Biochemist: How does an antibody grip a surface where acidic side chains, which favor water, surround small hydrophobic patches? That is the problem at this site on a SnoaL-like domain-containing protein from Actinomadura.

The target sequence is MADTTTDTAQSPRAVVERVLQCMVDIDMAGFGELWAEDGVLDVPFSSEGQPRRLEGKKAISDYLIEGQRLTPLKLESIEEVDIYETSDPEVIVAEFYGLGSVNTTGGKYRTRYLGLVRVRNGEIVLYRHYSEPVEWLIAASAK

The starting antibody Fv is VH: EVKLQESGGGLVQPGGSLKLSCATSGFTSRVYYDYWVRQTPEKRLEWVAYISESGGLTYYPDTVKGRFTISRDNAKNTLYLQMSRLKSEDTAMYYCARFDLLEKRAYWGQGTTVTVSS VL: DIVLTQSPSSLSASLGDTITITCHASQNINNKLSWYQQKPGNIPKLLIYKASNLQTGVPSRFSGSGSGTGFTLTISSLQPEDIATYYCQQHNSRPRTFGGGTKLEIK

Predicted structure:
């Protein structure tokens, strides 16, 4: 029983797959629990007025939960999931479509998400999120 | 092990209605979508309904839109296809199916036969 | 709706032959094309996903290629168990659509 003196950590790919399950279930509390205490959420192309970077599990978890409560984007499905293992065994890249409705316009959206995720000891230490800004998706759904 | 099992097929008159059920079991992933596909006596395959895992998104081709309704009851692990205003061209073997987005794998049931004849 | 046109509609070949089946999409579907095999009396079975990715357990004599609007399924070294109807299916756009099928017989 190798490594039995400590818990066996989930692989980086397995952690990313759990993230996708949390998204499908709209389980932001569960998603928040996947983060390391000193984890980082990074959003390089965030909307104006939104944080570009959050540090710490509590801050990230609170942001995910409150963000889901306030978002006009209601996720209803994901499709076309691609998960890439990289030459760095800690780093996974995941792409997928999010599909759903926009509460403020009544329309539909379909957008591609990309996440660069570093996982260490079964926990997310970095999640770099790339997406279209929310206001673009809202505007497009009105047409 | 993943299983899908259709039921509820049978003989029905034109203009009639029928509700198909699909029992699902044995899956561990929640990252998938479900659909119904029919195969006509001429062996053509035709996608007839789509539903997201949550049930929040559905889609139908024009050939059945307004006549067929897909739904799900996740507490019972069951999919449904409500068919109304049935026509002779709806005669087919109806399969329920699941595409697992993580495994990139399609699972199909064995099908249930619907015959629409006068 | 995206129309998929398969050629040929039927094909007769000898054991050991290499055969090709084509599928043409009415518009660009990138690489979002799958191939299904349906043996007589059985349900359809997914062979290839995203144009060229073989499913687990599918023999390497099956291969897929193409992108955009033109796609090919190649079966080399035909075996008796390859008797089936083969369907392409696009998963780029809703509704998902199927080709009309290619019936393969072994002479």
């Amino acid at each position: 029983m190798a490594d039995t003196t400590t818990d066996t950590a989930q692989s980086p790919r397995a952690v990313v797959e759990r993230v996708l399950q949390c998204m499908v279930d709209i389980d932001m509390a569960g998603f928040g629990e996947l983060w390391a205490e000193d984890g980082v959420l990074d959003v390089p192309f965030s909307s104006e007025g939104q944080p570009r970077r959050l540090e710490g599990k509590k801050a990230i978890s609170d942001y995910l939960i409150e963000g889901q409560r306030l978002t006009p984007l209601k996720l209803e499905s994901i499709e076309e999931v691609d998960i890439y293992e990289t030459s760095d065994p800690e780093v996974i890249v995941a792409e997928f479509y999010g599909l759903g409705s926009v509460n403020t316009t009544g329309g539909k959206y379909r957008t591609r998400y990309l996440g660069l995720v570093r996982v260490r000891n079964g926990e997310i230490v970095l999640y770099r999120h790339y997406s279209e800004p929310v206001e673009w998706l809202i505007a497009a759904s009105a047409k | 092990e993943v299983k899908l099992q259709e039921s509820g097929g049978g003989l029905v008159q034109p203009g009639g209605s029928l509700k198909l059920s699909c029992a699902t079991s044995g899956f561990t992933s929640r990252v998938y979508y479900d659909y119904w596909v029919r195969q006509t006596p001429e062996k053509r395959l035709e996608w007839v309904a789509y539903i997201s895992e949550s049930g929040g998104l559905t889609y139908y081709p024009d050939t059945v839109k307004g006549r067929f309704t897909i739904s799900r009851d996740n507490a019972k692990n069951t999919l449904y296809l409500q068919m109304s205003r049935l026509k002779s061209e709806d005669t087919a073997m109806y399969y329920c199916a699941r595409f697992d987005l993580l495994e990139k794998r399609a699972y199909w049931g064995q099908g249930t036969t619907v015959t629409v004849s006068s | 709706d995206i129309v998929l046109t398969q050629s040929p509609s039927s094909l007769s070949a000898s054991l050991g032959d290499t055969i090709t089946i084509t599928c043409h999409a009415s518009q660009n579907i990138n690489n979002k094309l799958s191939w299904y095999q349906q043996k007589p009396g059985n349900i359809p079975k997914l062979l290839i996903y995203k144009a060229s990715n073989l499913q687990t357990g599918v023999p390497s004599r099956f291969s897929g290629s193409g992108s955009g609007t033109g796609f090919t399924l190649t079966i080399s070294s035909l075996q008796p168990e390859d008797i089936a109807t083969y369907y392409c299916q696009q998963h780029n756009s809703r509704p998902r659509t199927f080709g009309g099928g290619t019936k393969l017989e072994i002479k």

Structural biologist: The site spans helix, strands and loops. All structures and outcomes here are computed, not measured. HC and LC mark the antibody's heavy and light chains, and residues without a prefix belong to the target. Numbering is sequential along each chain.

Biochemist: HC L101, in CDR-H3, rests against I78, E79 and V81. What does HC L101R do?

Structural biologist: Predicted affinity decreases, and the variant has no reliable pose. Despite the acids nearby, a charged group probably suits I78 and V81 poorly.

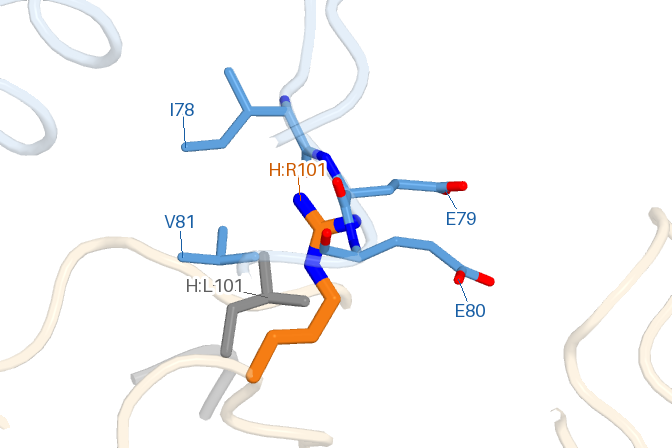
HC L101R overlaid on the earlier pose near I78, E79, E80 and V81, with the old side chain gray, the new one orange and target residues blue. Here and below, any dashes link polar atoms that lie close in one sampled model; the text follows the consensus of the predictions, so the two can differ.

Biochemist: HC R30, in CDR-H1, forms a salt bridge with D25. What about HC R30G?

Structural biologist: That decreases predicted affinity and leaves the placement uncertain. Glycine removes the charge and loosens the backbone, and either could be responsible.

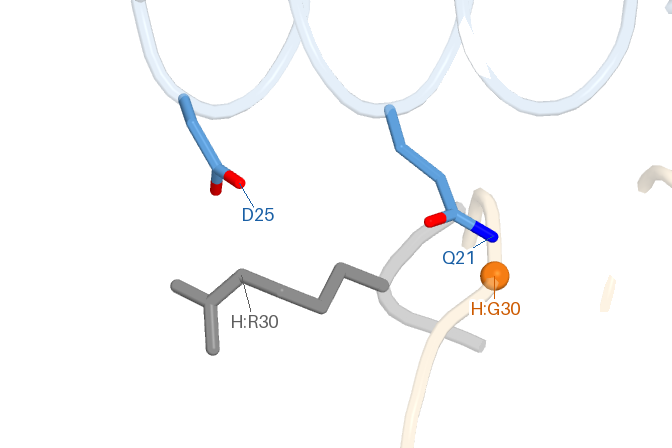
HC R30G overlaid on the earlier pose, with Q21 and D25.

Biochemist: In CDR-H2, HC Y50 hydrogen-bonds to S77 and E79. Does HC Y50F make a difference?

Structural biologist: Predicted affinity stays about the same, so the starting design remains the template. Phenylalanine makes no lasting contact, while HC L57 now meets S77. The hydroxyl's bonds may be worth little more than bonds to water.

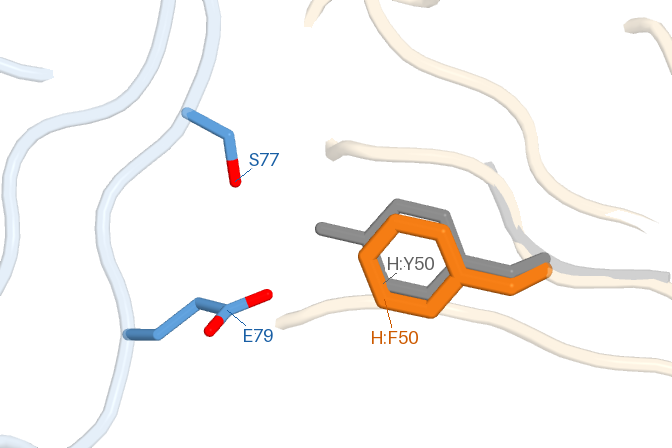
HC Y50F with S77 and E79.

Biochemist: HC S29, in CDR-H1, only grazes Q21. How does HC S29N fare?

Structural biologist: Predicted affinity increases, and this becomes the template. Asparagine touches Q21 just as lightly, so the contacts don't explain the gain.

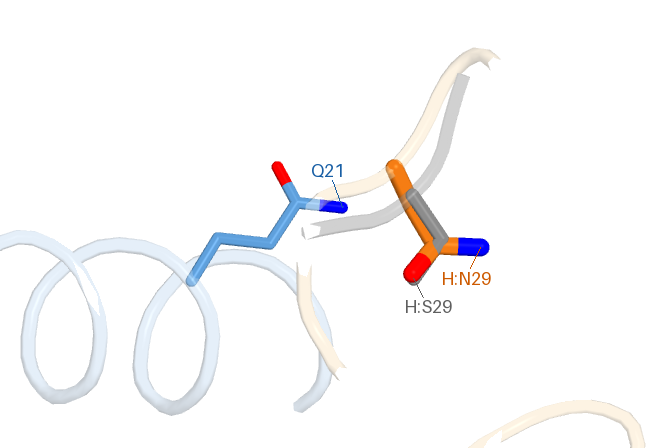
HC S29N beside Q21.

Biochemist: What if HC L101M replaces the leucine lying against I78, E79 and V81?

Structural biologist: There is little difference in predicted affinity, and leucine stays. Methionine covers the same residues, suggesting that a flexible hydrophobic chain can do the same job.

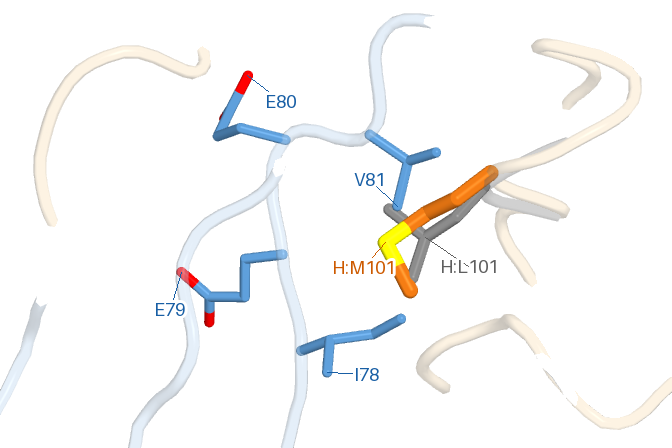
HC L101M with I78, E79, E80 and V81.

Biochemist: And HC L101I, putting leucine's isomer at that same patch?

Structural biologist: Predicted affinity decreases sharply, and no dependable pose emerges. Isoleucine branches closer to the backbone than leucine, and methionine is unbranched, so shape seems to matter as well as hydrophobicity.

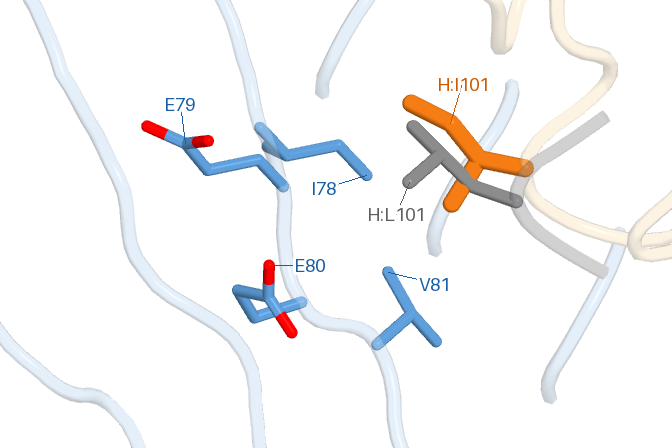
HC L101I with I78, E79, E80 and V81.

Biochemist: Its neighbor HC L102 leans on E17. What happens with HC L102E?

Structural biologist: There is a large decrease in predicted affinity. The pose is too uncertain to read, but a carboxylate beside E17 would plausibly be repelled.

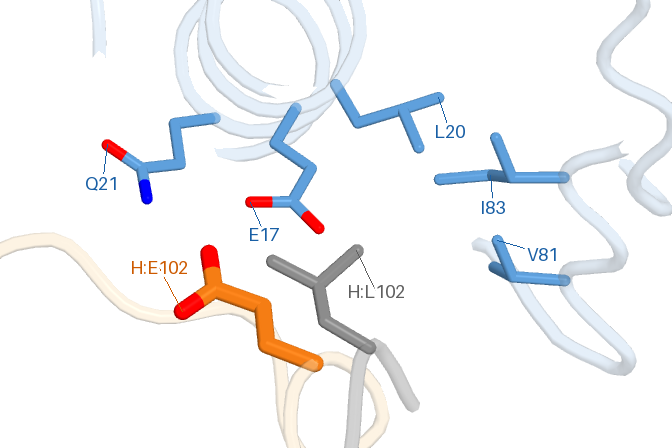
HC L102E overlaid on the earlier pose, with E17, L20, Q21, V81 and I83.

Biochemist: HC S54, in CDR-H2, hydrogen-bonds to the E76 backbone. What comes of HC S54N?

Structural biologist: Predicted affinity increases greatly, making this the template. Asparagine bonds to the L75 backbone instead, and HC L101 loses touch with E79. The longer amide may reach the target's backbone with better geometry.

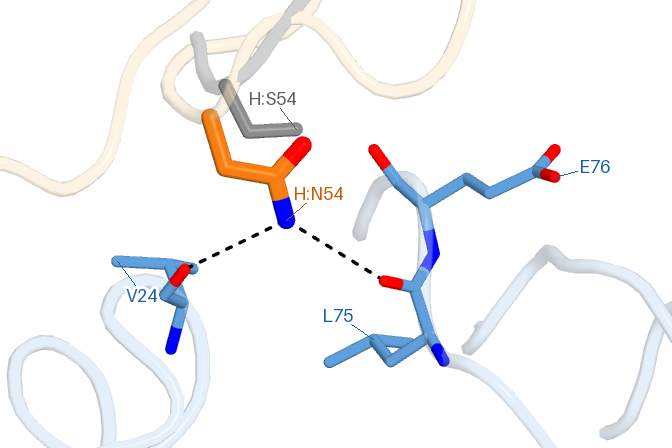
HC S54N with V24, L75 and E76.

Biochemist: Consider HC G56R/LC H91F. HC G56 brushes E76, while LC H91, in CDR-L3, has no consistent target contact.

Structural biologist: Together they increase predicted affinity, and both enter the template. HC R56 lies against E76 and LC F91 against E80. HC L101 regains E79, LC K32 meets E80 while nearing the like-charged R110, and HC N54 loses its L75 bond. Broader coverage of the acidic surface may help, but neither change can be credited alone.

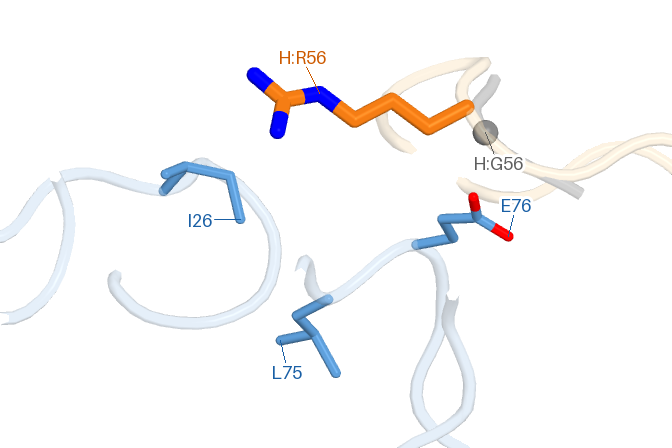
HC G56R with I26, L75 and E76.

Biochemist: What about HC E53Q/LC K32R? HC E53 sits near the like-charged D25. LC K32, in CDR-L1, forms a salt bridge with E80, close to R110.

Structural biologist: Predicted affinity increases, and the pair is carried forward. The pose shifts: HC Q53 touches V24 and bonds through its backbone to D25, while LC R32 keeps the E80 bridge and lies against R110. HC R30 trades its D25 bridge for a backbone bond to Q21, HC V31 moves from Q21 to E17, HC Y33 meets V24, and HC Y50 loses its S77 bond. Relief of repulsion at D25 is plausible, though the two contributions can't be separated.

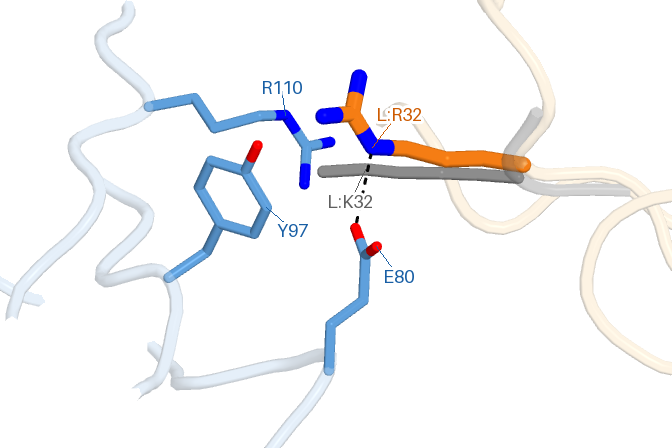
LC K32R with E80, Y97 and R110, the old binder overlaid on the new pose.

Biochemist: HC L102 now nestles against E17, V81 and I83. How does HC L102Y compare?

Structural biologist: It decreases predicted affinity. Tyrosine keeps I83 and hydrogen-bonds to R13, but leaves E17 and V81. HC L101 gains contact with E79 and a backbone bond to V81, yet these apparently don't replace the fit of HC L102.

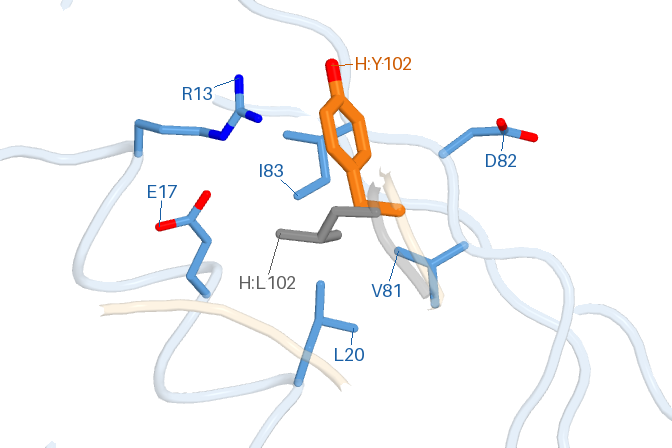
HC L102Y with R13, E17, V81 and I83.

Biochemist: LC N53, in CDR-L2, makes no persistent contact. What does LC N53S do?

Structural biologist: Predicted affinity holds about level, and the template stands. LC R94 loses contact with E76, but serine is as unengaged as asparagine, probably because this position lies outside the interface.

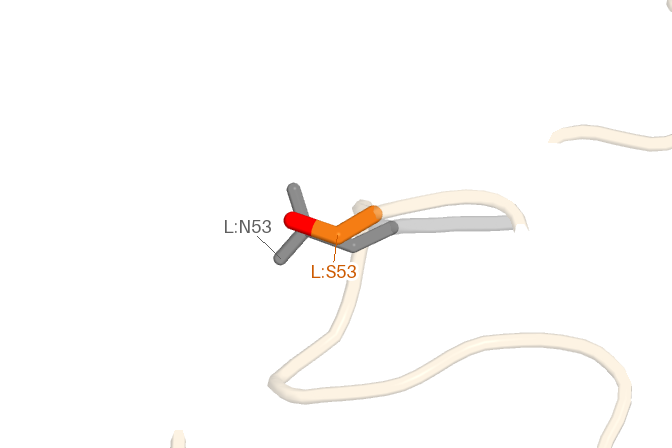
LC N53S, with no target residue close enough to draw.

Biochemist: In this template HC L101 sits on I78 and V81. What about HC L101Y?

Structural biologist: Here predicted affinity decreases. The ring contacts E79, E80 and V81 and bonds to the E80 backbone, but misses I78. HC Y33 also loses its hold on V24, S77 and the I78 backbone, so the extra bulk seems to disturb its surroundings.

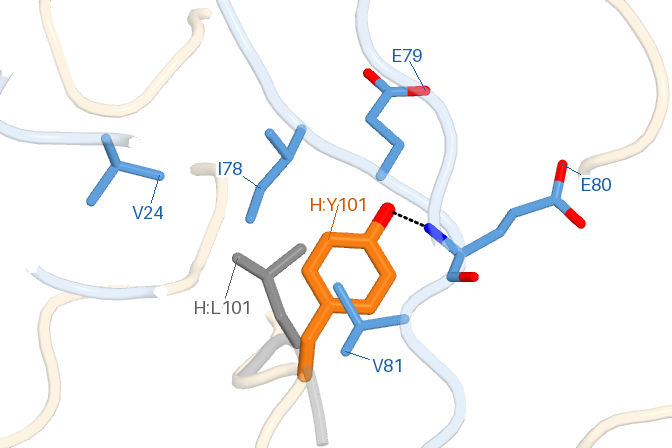
HC L101Y with V24, I78, E79, E80 and V81.

Biochemist: HC Y33 itself, in CDR-H1, touches V24 and S77 and hydrogen-bonds to the I78 backbone. What follows from HC Y33N?

Structural biologist: Predicted affinity is essentially unchanged, so tyrosine stays. Asparagine keeps only the I78 bond. The pose shifts, restoring the HC R30 bridge to D25 and the HC Y50 bond to S77, while HC S52 leaves V24. The retained bond and these exchanges may offset the missing ring.

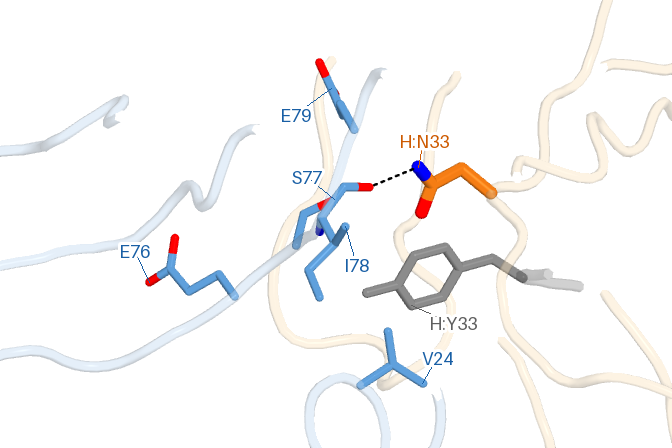
HC Y33N with V24, S77 and I78.

Biochemist: LC F91 lies against E80. How does LC F91D turn out?

Structural biologist: The result is a decrease in predicted affinity. Aspartate sits near E79, which loses its salt bridge with LC R96 and pairs with LC R32 instead. LC R32 and LC N92 also lose contacts with R110. The added negative charge probably upsets this network.

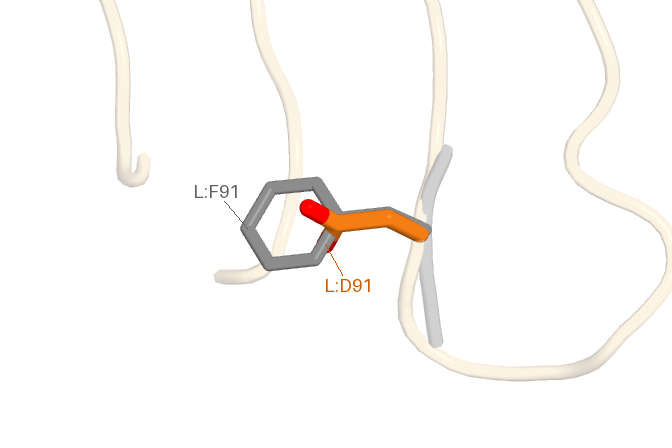
LC F91D, the old binder overlaid on the new pose, with no target residue close enough to draw.

Biochemist: HC Y50 now hydrogen-bonds to the E76 backbone. What does HC Y50R bring?

Structural biologist: An increase in predicted affinity, so it joins the template. Arginine bonds to the same backbone, leaving no new contact to explain the gain. Since phenylalanine makes little difference in the starting design, the benefit may be longer-range attraction to the acidic strand.

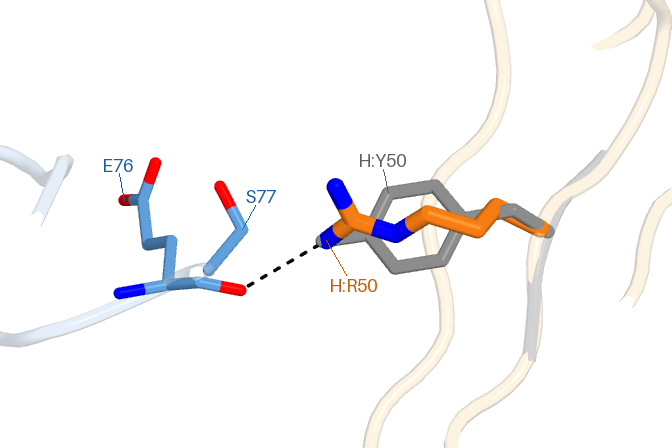
HC Y50R with E76 and S77.

Biochemist: HC L57, in CDR-H2, touches I26. What about HC L57F?

Structural biologist: Predicted affinity hardly moves, and leucine is retained. The ring reaches D25 as well as I26, and HC N54 gains a bond to the D25 backbone. However, HC S52 loses its bond to D25, and HC R30 its bond to the A14 backbone, so the effects may cancel.

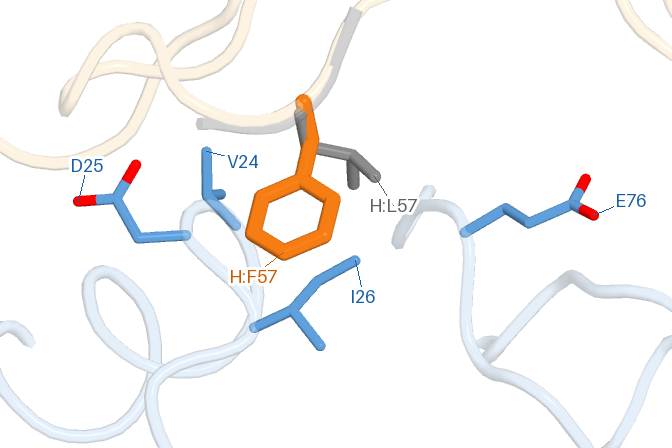
HC L57F with V24, D25, I26 and E76.

Biochemist: Which design comes out best overall?

Structural biologist: The one carrying HC S29N/Y50R/E53Q/S54N/G56R and LC K32R/H91F. Its predicted affinity is far above that of the start, and its interface is modelled with confidence.

Its sequence is VH: EVKLQESGGGLVQPGGSLKLSCATSGFTNRVYYDYWVRQTPEKRLEWVARISQNGRLTYYPDTVKGRFTISRDNAKNTLYLQMSRLKSEDTAMYYCARFDLLEKRAYWGQGTTVTVSS VL: DIVLTQSPSSLSASLGDTITITCHASQNINNRLSWYQQKPGNIPKLLIYKASNLQTGVPSRFSGSGSGTGFTLTISSLQPEDIATYYCQQFNSRPRTFGGGTKLEIK

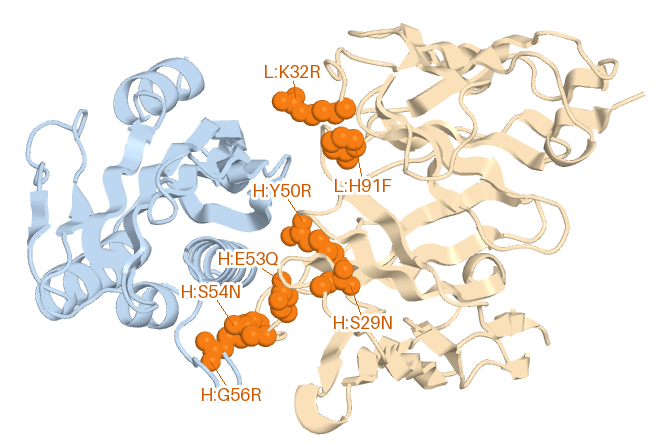
The whole final complex, with the target pale blue, the binder pale orange and side chains that differ from the start as orange spheres.

Biochemist: So what does this target want from a binder?

Structural biologist: The predictions favor a closely fitted hydrophobic center: leucine or methionine at HC 101 over I78 and V81, and leucine at HC 102 against E17 and I83. Around it they favor positive charge, with HC R30 pairing with E17, HC K104 with D82, LC R32 and LC K50 with E80, LC R94 with E76, and LC R96 with E79, though most of these are not varied individually. Arginine is also preferred at HC 50.

Near V24 and D25 they favor neutral polar residues, most clearly asparagine at HC 54. Asparagine also helps at HC 29, for unclear reasons, and at HC 33 either tyrosine or asparagine can bond to the I78 backbone. HC Q53, HC R56, LC R32 and LC F91 have support as gains only in pairs.

The predictions argue against acids at HC 102 or LC 91, glycine at HC 30, arginine or isoleucine at HC 101, and tyrosine in place of either central leucine, where fit appears to count for more than an added hydrogen bond.